# Reading side-chain swaps in a minibinder against a Spiribacter hydrolase

An arginine stands out on this site of a HAD family hydrolase from Spiribacter. It lies just beyond a run of hydrophobic helical residues and offers a partner both hydrogen bonds and a long flank to rest against.

Target sequence: MQSDRALALFDLDGTLTRRDTLSDLLVRQFGVGRCLAAGVRLSPWLLGVLVGRVHRDTAKVYVLRHFFANMPATDFEALARHYALNHLEKLLRPKAWAQLDWHRQQGHRVIVISASIADWIRPWTERLGIELLATELERRHGRITGDLAGENCRGEAKVRRLKEILNPDAYQPIHAYGDTSGDTAMLALADHPVYRGLR

Starting binder, 82 residues: MSEEDARLFRVAYALMRLVAEELFAWPVTDPRERLERVRAKLRRVEERRAAPGLSPDEREDLDAQARILEAAIAELERRLAE

Folding the sequences together gives this model.
Amino acid sequence: MQSDRALALFDLDGTLTRRDTLSDLLVRQFGVGRCLAAGVRLSPWLLGVLVGRVHRDTAKVYVLRHFFANMPATDFEALARHYALNHLEKLLRPKAWAQLDWHRQQGHRVIVISASIADWIRPWTERLGIELLATELERRHGRITGDLAGENCRGEAKVRRLKEILNPDAYQPIHAYGDTSGDTAMLALADHPVYRGLR
Amino acid sequence: MSEEDARLFRVAYALMRLVAEELFAWPVTDPRERLERVRAKLRRVEERRAAPGLSPDEREDLDAQARILEAAIAELERRLAE
Repeated sequence: MQSDRALALFDLDGTLTRRDTLSDLLVRQFGVGRCLAAGVRLSPWLLGVLVGRVHRDTAKVYVLRHFFANMPATDFEALARHYALNHLEKLLRPKAWAQLDWHRQQGHRVIVISASIADWIRPWTERLGIELLATELERRHGRITGDLAGENCRGEAKVRRLKEILNPDAYQPIHAYGDTSGDTAMLALADHPVYRGLR
Repeated sequence: MSEEDARLFRVAYALMRLVAEELFAWPVTDPRERLERVRAKLRRVEERRAAPGLSPDEREDLDAQARILEAAIAELERRLAE
């Protein structure tokens, strides 16, 4: 029985890291020039987000398609693995990492729940033995399509994804750490929510 | 790179930063509230533009942000007037 085991939930971008991993990865992999050119090409959809005509998830998919559509999955996975193992740690907030590591040392169940793409996080979390729930990209015929496989792991989807792998009622207490509006549902689930406290 | 290309890239950069802020902000579905949020962003940009000690790059970035926000305000105002 695990009815008295604590659960610790961490957002990645902005909580465990000080910068957004998608933006950081795109600049590192493709260079500033190509990212700016993408911004020009995608500007109608970006303006649409700003004025509320385009849903934020739609704009995210268009960015992902621009850079990764039709890339062989093995090439994408290699690029993402390189990022996860060589660059992600440089973005970690020391205080947030220390809190996560404290939960691990206590034997608590620790899960990172992120809207970022699982492929460039999972190699890092696997190396550390940390569970991950994150946004998945669709593969078709060995290639990245650019579309999401399932939901963007944000907002209420974070809780839905969590409930697919555990029953929250089986854990006491639940700790949750987040920094943005995408974390409100996760924070509401917790007995000990921490909003912007690990900066 | 031409001056025009550099200007275009500067606008794209400013737009991407404004959208990133919006993606992390609390969602707003009411168009009147969205207009006020965009107006508040423009006010902050204008305050920073008036501040002393801006580098040329900072000034150009703030100028681009202001133009984008002004265009967004005009579009929102047009929709609300209909």

That arginine is the target's R56. The binder's first helix runs along target residues L36 to V49 and ends beside it, the following loop meets target S181 and T184, and the second and third helices cover target L50 to R53. Every structure and binding outcome here comes from computation, and none from measurement. Each trial makes one swap in the running best and is judged against it.

## Trial 1: R34Q

Binder R34, in the second helix, rests against target V51 and G52. With glutamine there, the design is predicted to bind far worse, so the starting design stays. The model finds no reliable placement for the variant. Arginine's reach may matter to the interface as it stands.

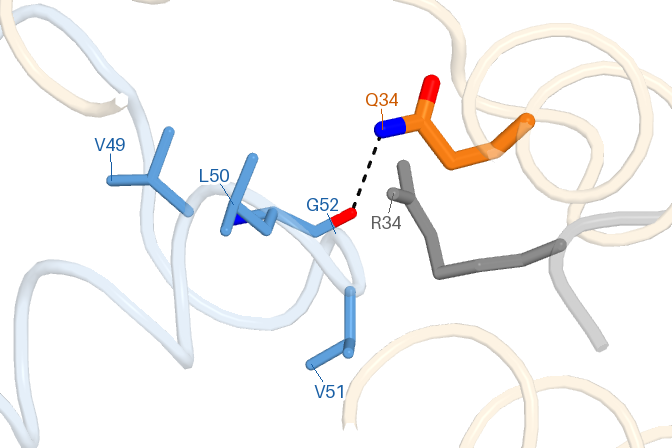
R34Q near target V49, L50, V51 and G52, with the old side chain in gray, the new one in orange and the target's residues in blue. Each close-up shows one of several predicted models, with close polar atoms joined by dashes; the text goes by what most predictions agree on, which may be fewer bonds.

## Trial 2: A12N

Asparagine replaces binder A12, whose methyl group in the first helix meets target G39 and V40. The swap is predicted to destabilize the complex greatly and is dropped. No convincing bound arrangement emerges, probably because the helices lie too close here to fit an amide.

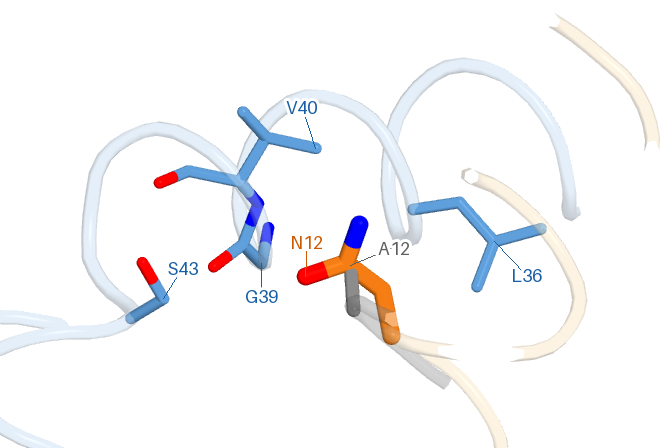
A12N beside target L36, G39, V40 and S43.

## Trial 3: A71F

Binder A71, in the third helix, has no consistent contact with the target. Phenylalanine here is predicted to stabilize the complex, and A71F joins the running best. The ring reaches target L47, while binder M16 loses touch with target G39. Covering more of the leucine's hydrophobic surface is the likely benefit.

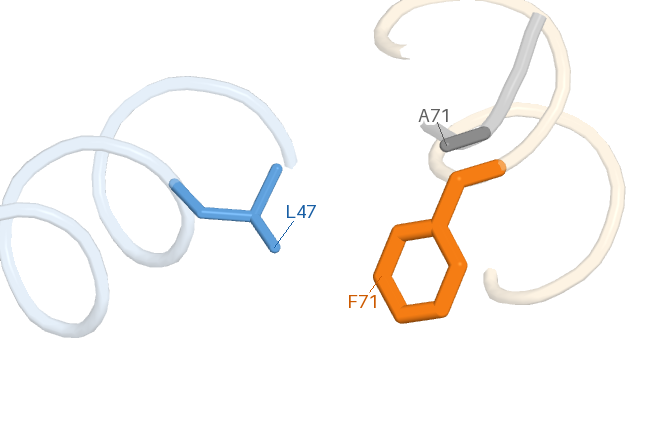
A71F with target L47.

## Trial 4: L18F

In the first helix, binder L18 leans on target L50. Swapping it for phenylalanine brings a large predicted loss, and leucine stays. The variant has no dependable bound structure, but a plausible reading is that the broad, rigid ring cannot fit where leucine does.

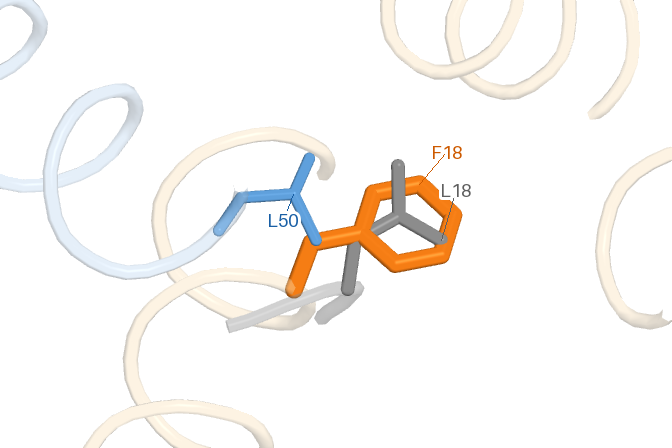
L18F near target L50, with the variant laid onto the earlier design's pose.

## Trial 5: L23M

Binder L23, late in the first helix, lies against target R56 and hydrogen-bonds to it through the backbone. The methionine variant is predicted to bind better, making the running best A71F+L23M.

M23 keeps those contacts and adds a backbone hydrogen bond to target R154. The backbones of binder F24 and A25 gain bonds to target S181 and R56, respectively. Binder M16 regains target G39, while binder P27 leaves target S181. An unbranched, flexible side chain may let the neighboring backbone settle closer to its partners.

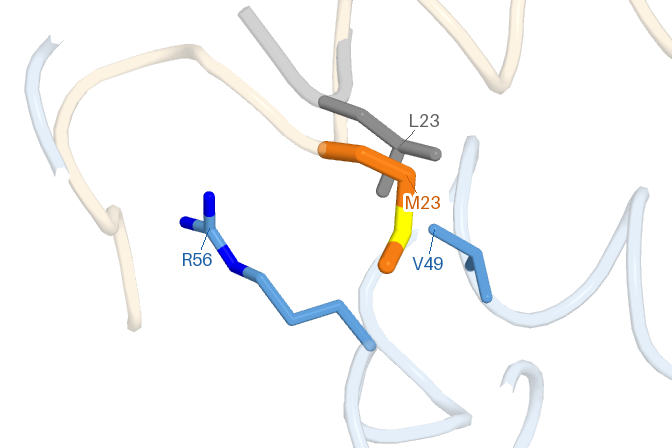
L23M with target V49 and R56.

## Trial 6: V19I

Isoleucine adds a carbon to binder V19, which nestles against target L46 and V49 from the first helix. By the model, this variant is less likely to bind, so valine remains. I19 keeps those neighbors and also touches target L50. An added contact need not help, and here it may reflect crowding.

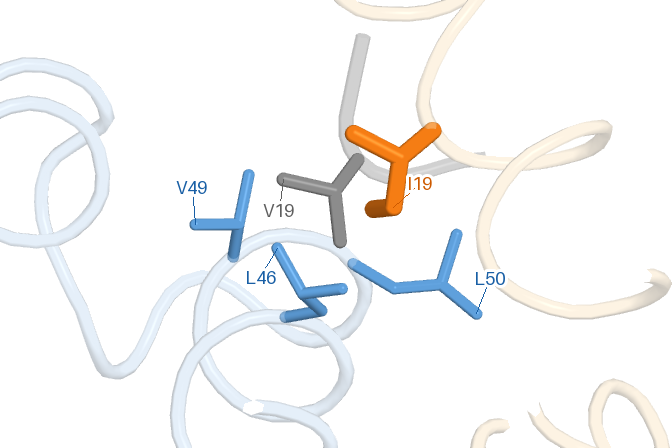
V19I among target L46, V49 and L50.

## Trial 7: F71D

Binder F71, which covers target L47, becomes aspartate. The swap is predicted to be very damaging, and the ring is retained. D71 makes no lasting target contact. Binder M23 also stops resting on target R56, and binder F24 loses a backbone bond to target S181. A short, charged group is presumably a poor partner for leucine.

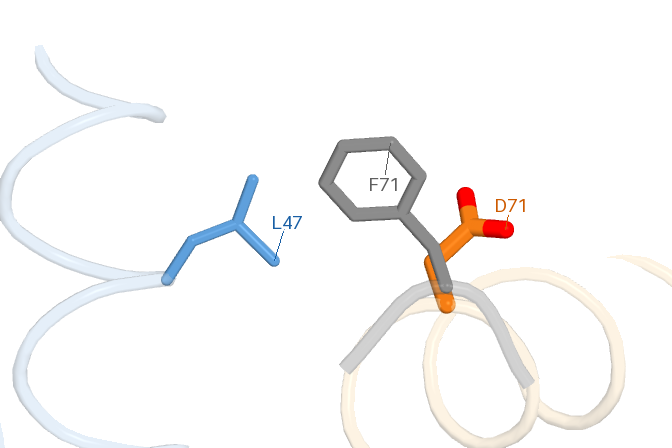
F71D with target L47.

## Trial 8: M23F

Binder M23 lies along target R56, with backbone bonds to that residue and target R154. Phenylalanine is predicted to be tolerated but brings no gain, so methionine stays. The ring still meets R56, although those backbone bonds disappear, as does one from binder F24 to target S181. Packing by the ring may make up the difference.

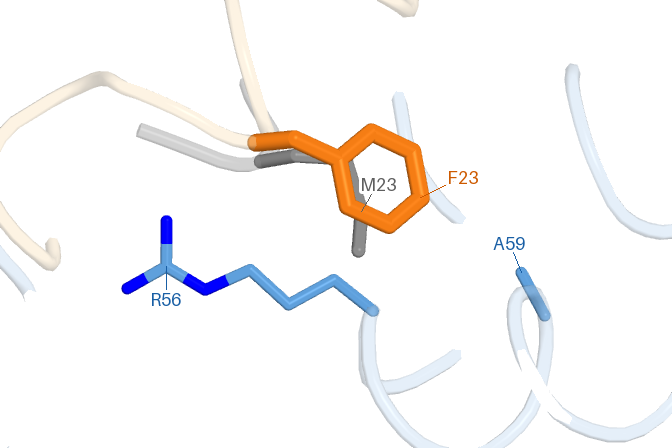
M23F beside target R56 and A59.

## Trial 9: L76M

From the third helix, binder L76 touches target V51. Methionine in its place is predicted to destabilize the complex and is set aside. M76 still reaches V51, but binder R34 no longer does, and binder A72 parts from target L50. Leucine's branched shape may support the packing around it.

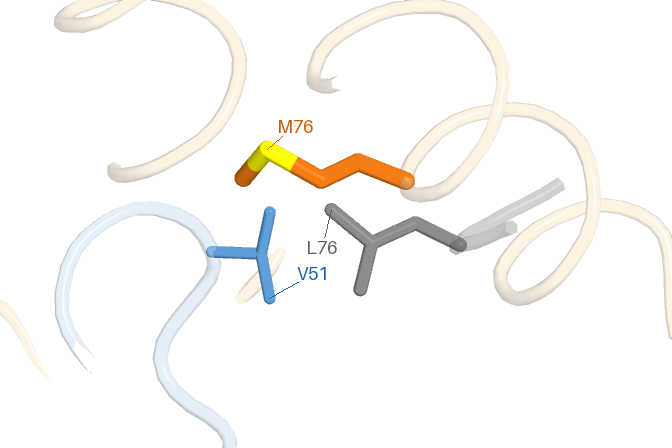
L76M with target V51.

## Trial 10: V19W

Tryptophan takes the place of binder V19 against target L46 and V49. The predicted loss is large, and valine is kept. W19 touches the same residues, but binder L76 comes away from target V51. Together with V19I, this suggests a tight space where greater bulk costs more.

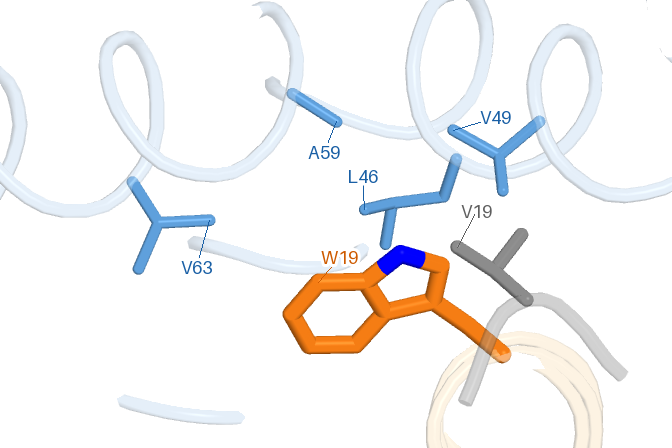
V19W among target L46, V49, A59 and V63.

## Trial 11: A12S

Serine adds a hydroxyl to binder A12, next to target G39 and V40. Predicted binding is about the same, so alanine remains. S12 keeps that packing and hydrogen-bonds to the backbone of target L36 and V40, while binder M16 loses G39. Unlike asparagine, serine seems small enough to fit, and its bonds may just repay the cost of burying a polar group.

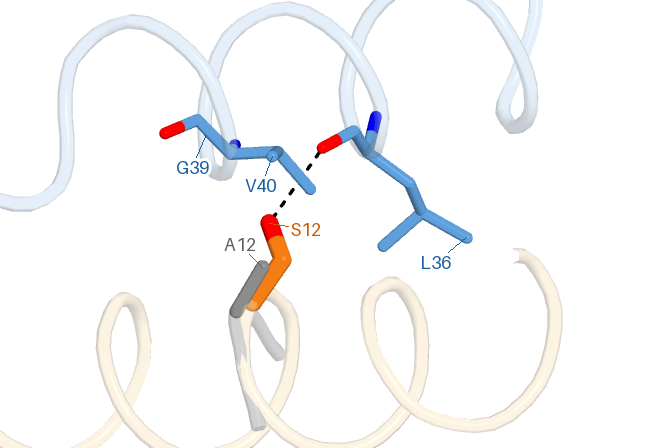
A12S beside target L36, G39 and V40.

## Trial 12: F24K

Binder F24 ends the first helix, touching target T180 and bonding through its backbone to target S181. Lysine here is predicted to be advantageous, and the running best becomes A71F+L23M+F24K.

K24 makes the same contacts, and binder A72 loses target L50, so the contacts do not explain the gain. Lysine may simply suit these polar surroundings better than an aromatic ring does.

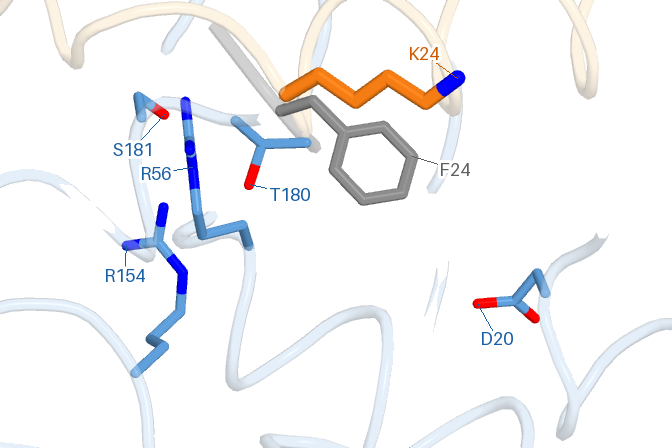
F24K with target D20, R56, R154, T180 and S181.

## Trial 13: M23R

Arginine replaces binder M23, which meets target R56 with both side chain and backbone. The design becomes far less likely to bind, by the model, and methionine stays. No trustworthy complex is predicted. Repulsion from R56 is a likely cause, since uncharged leucine, methionine and phenylalanine can all lie against it.

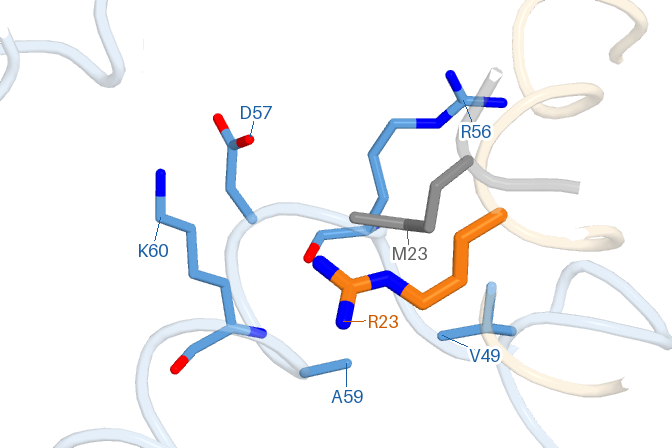
M23R near target V49, R56, D57, A59 and K60, with the variant overlaid on the earlier design's pose.

## Trial 14: I68L

Binder I68, in the third helix, only grazes target L47 and L50. Leucine leaves predicted binding essentially unchanged and is not adopted. L68 has no persistent target contact, though binder L15 now meets L47 and binder A72 regains L50. The position appears peripheral enough to accept either isomer.

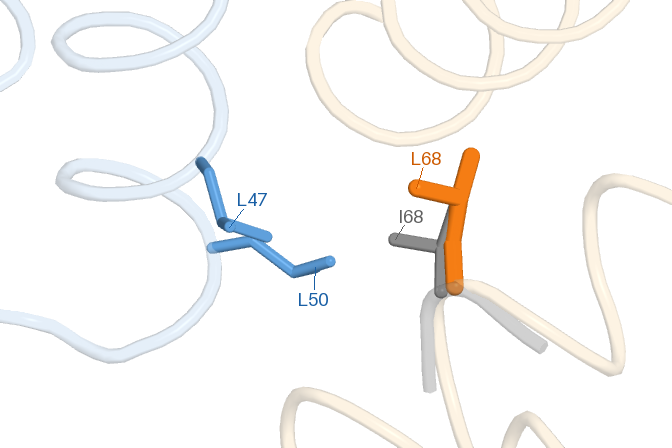
I68L near target L47 and L50.

## Trial 15: R34Q

In the current running best, binder R34 touches target V51 and G52 and also hydrogen-bonds to the backbone of target L50. Glutamine is now predicted to be tolerated, with no real change, and arginine is kept.

Q34 preserves the bond and the V51 contact but gives up G52. The same swap brought a large predicted loss in trial 1, so the swaps adopted since may together have made the interface more forgiving.

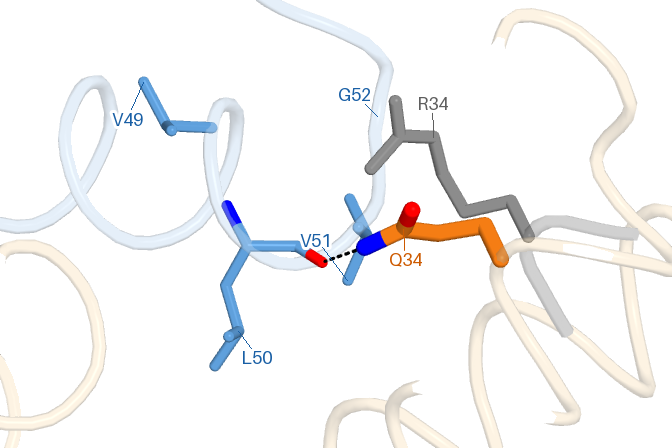
R34Q with target V49, L50, V51 and G52.

## Trial 16: R34S

Serine shortens binder R34, which reaches target V51, G52 and the backbone of L50. This variant is predicted to bind far worse and is discarded. Its position on the target is left uncertain. Serine is probably too short to make the hydrogen bond that arginine and glutamine both manage in this background.

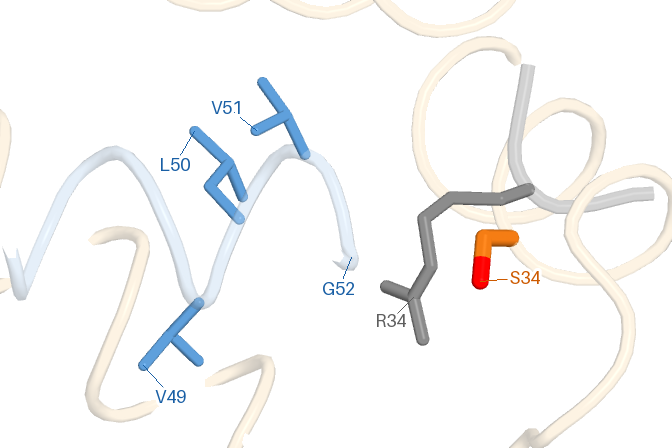
R34S with target V49, L50, V51 and G52.

## Trial 17: E22L

Binder E22, in the first helix, hydrogen-bonds through its backbone to target R56. Leucine there is predicted to destabilize the complex severely, so glutamate remains. The model settles on no clear binding mode. The backbone bond does not explain this, since leucine could make it too, but glutamate's negative charge may help near the arginine.

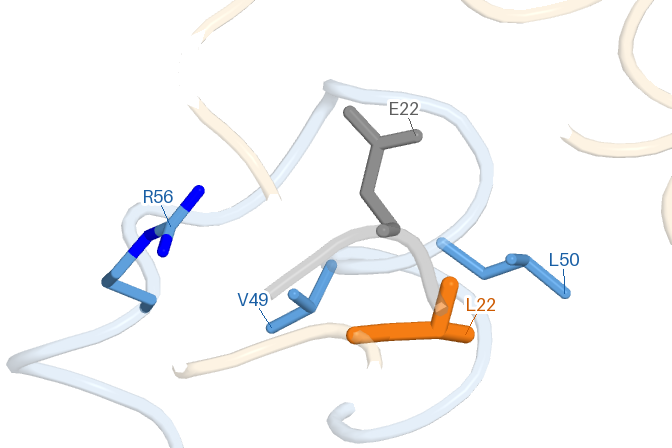
E22L beside target V49, L50 and R56.

## Trial 18: P27W

Binder P27, in the loop after the first helix, just brushes target R56. Tryptophan is predicted to be highly damaging, and proline stays. The variant cannot be placed on the target with any certainty. Proline may hold the loop in shape, or the large ring may have no room.

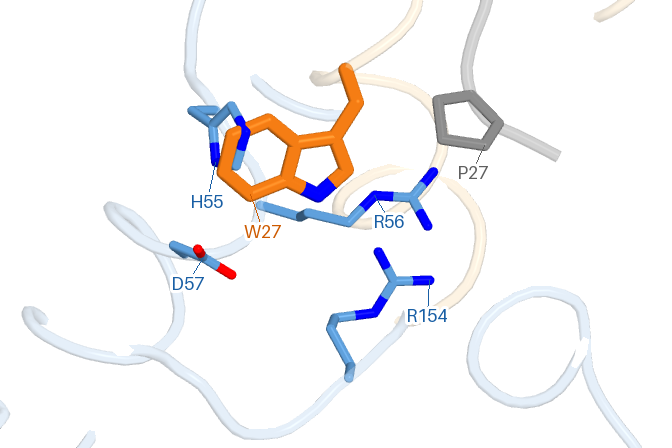
P27W near target H55, R56, D57 and R154, with the variant superimposed on the earlier design's pose.

## The best design

The best design of the series carries A71F+L23M+F24K. It is predicted to bind far better than the start, with a well-defined modelled interface.

Final sequence: MSEEDARLFRVAYALMRLVAEEMKAWPVTDPRERLERVRAKLRRVEERRAAPGLSPDEREDLDAQARILEFAIAELERRLAE

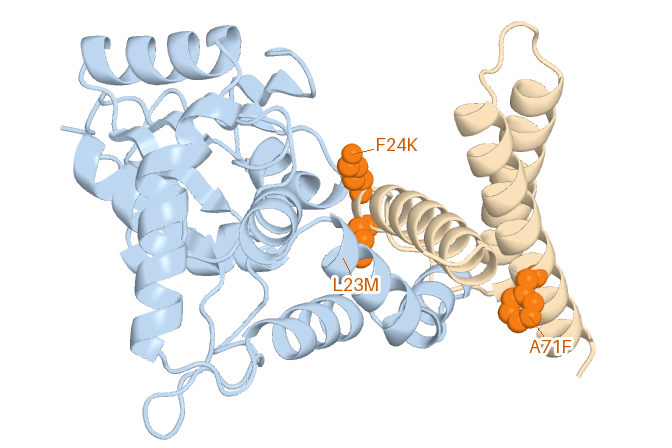
The whole final complex, with the target in pale blue, the binder in pale orange and the side chains that differ from the start as orange spheres.

## What this target wants from a binder

Along target L36 to V51, the predictions favor closely fitted hydrophobic side chains. Binder F9, A12, Y13, L15, M16, L18 and V19 supply them from the first helix, joined by F71 and L76 from the third. Position 12 does best small, as alanine or serine. Among the residues tried, leucine is preferred at 18 and 76, valine at 19, and a large hydrophobic ring at 71, where it reaches target L47.

Around target R56 and S181, the modelled hydrogen bonds come from the backbone of binder residues 22 to 25, with binder W26 packing alongside. The favored side chains are glutamate at 22, methionine or phenylalanine at 23, lysine at 24 and proline at 27. Binder position 34 calls for a long hydrogen-bond donor, with arginine more dependable than glutamine, and binder E75 pairs with target R53.

The predictions argue against extra bulk at binder positions 18, 19 and 27, asparagine at 12, leucine at 22, positive charge at 23, a short side chain at 34, aspartate at 71 and methionine at 76.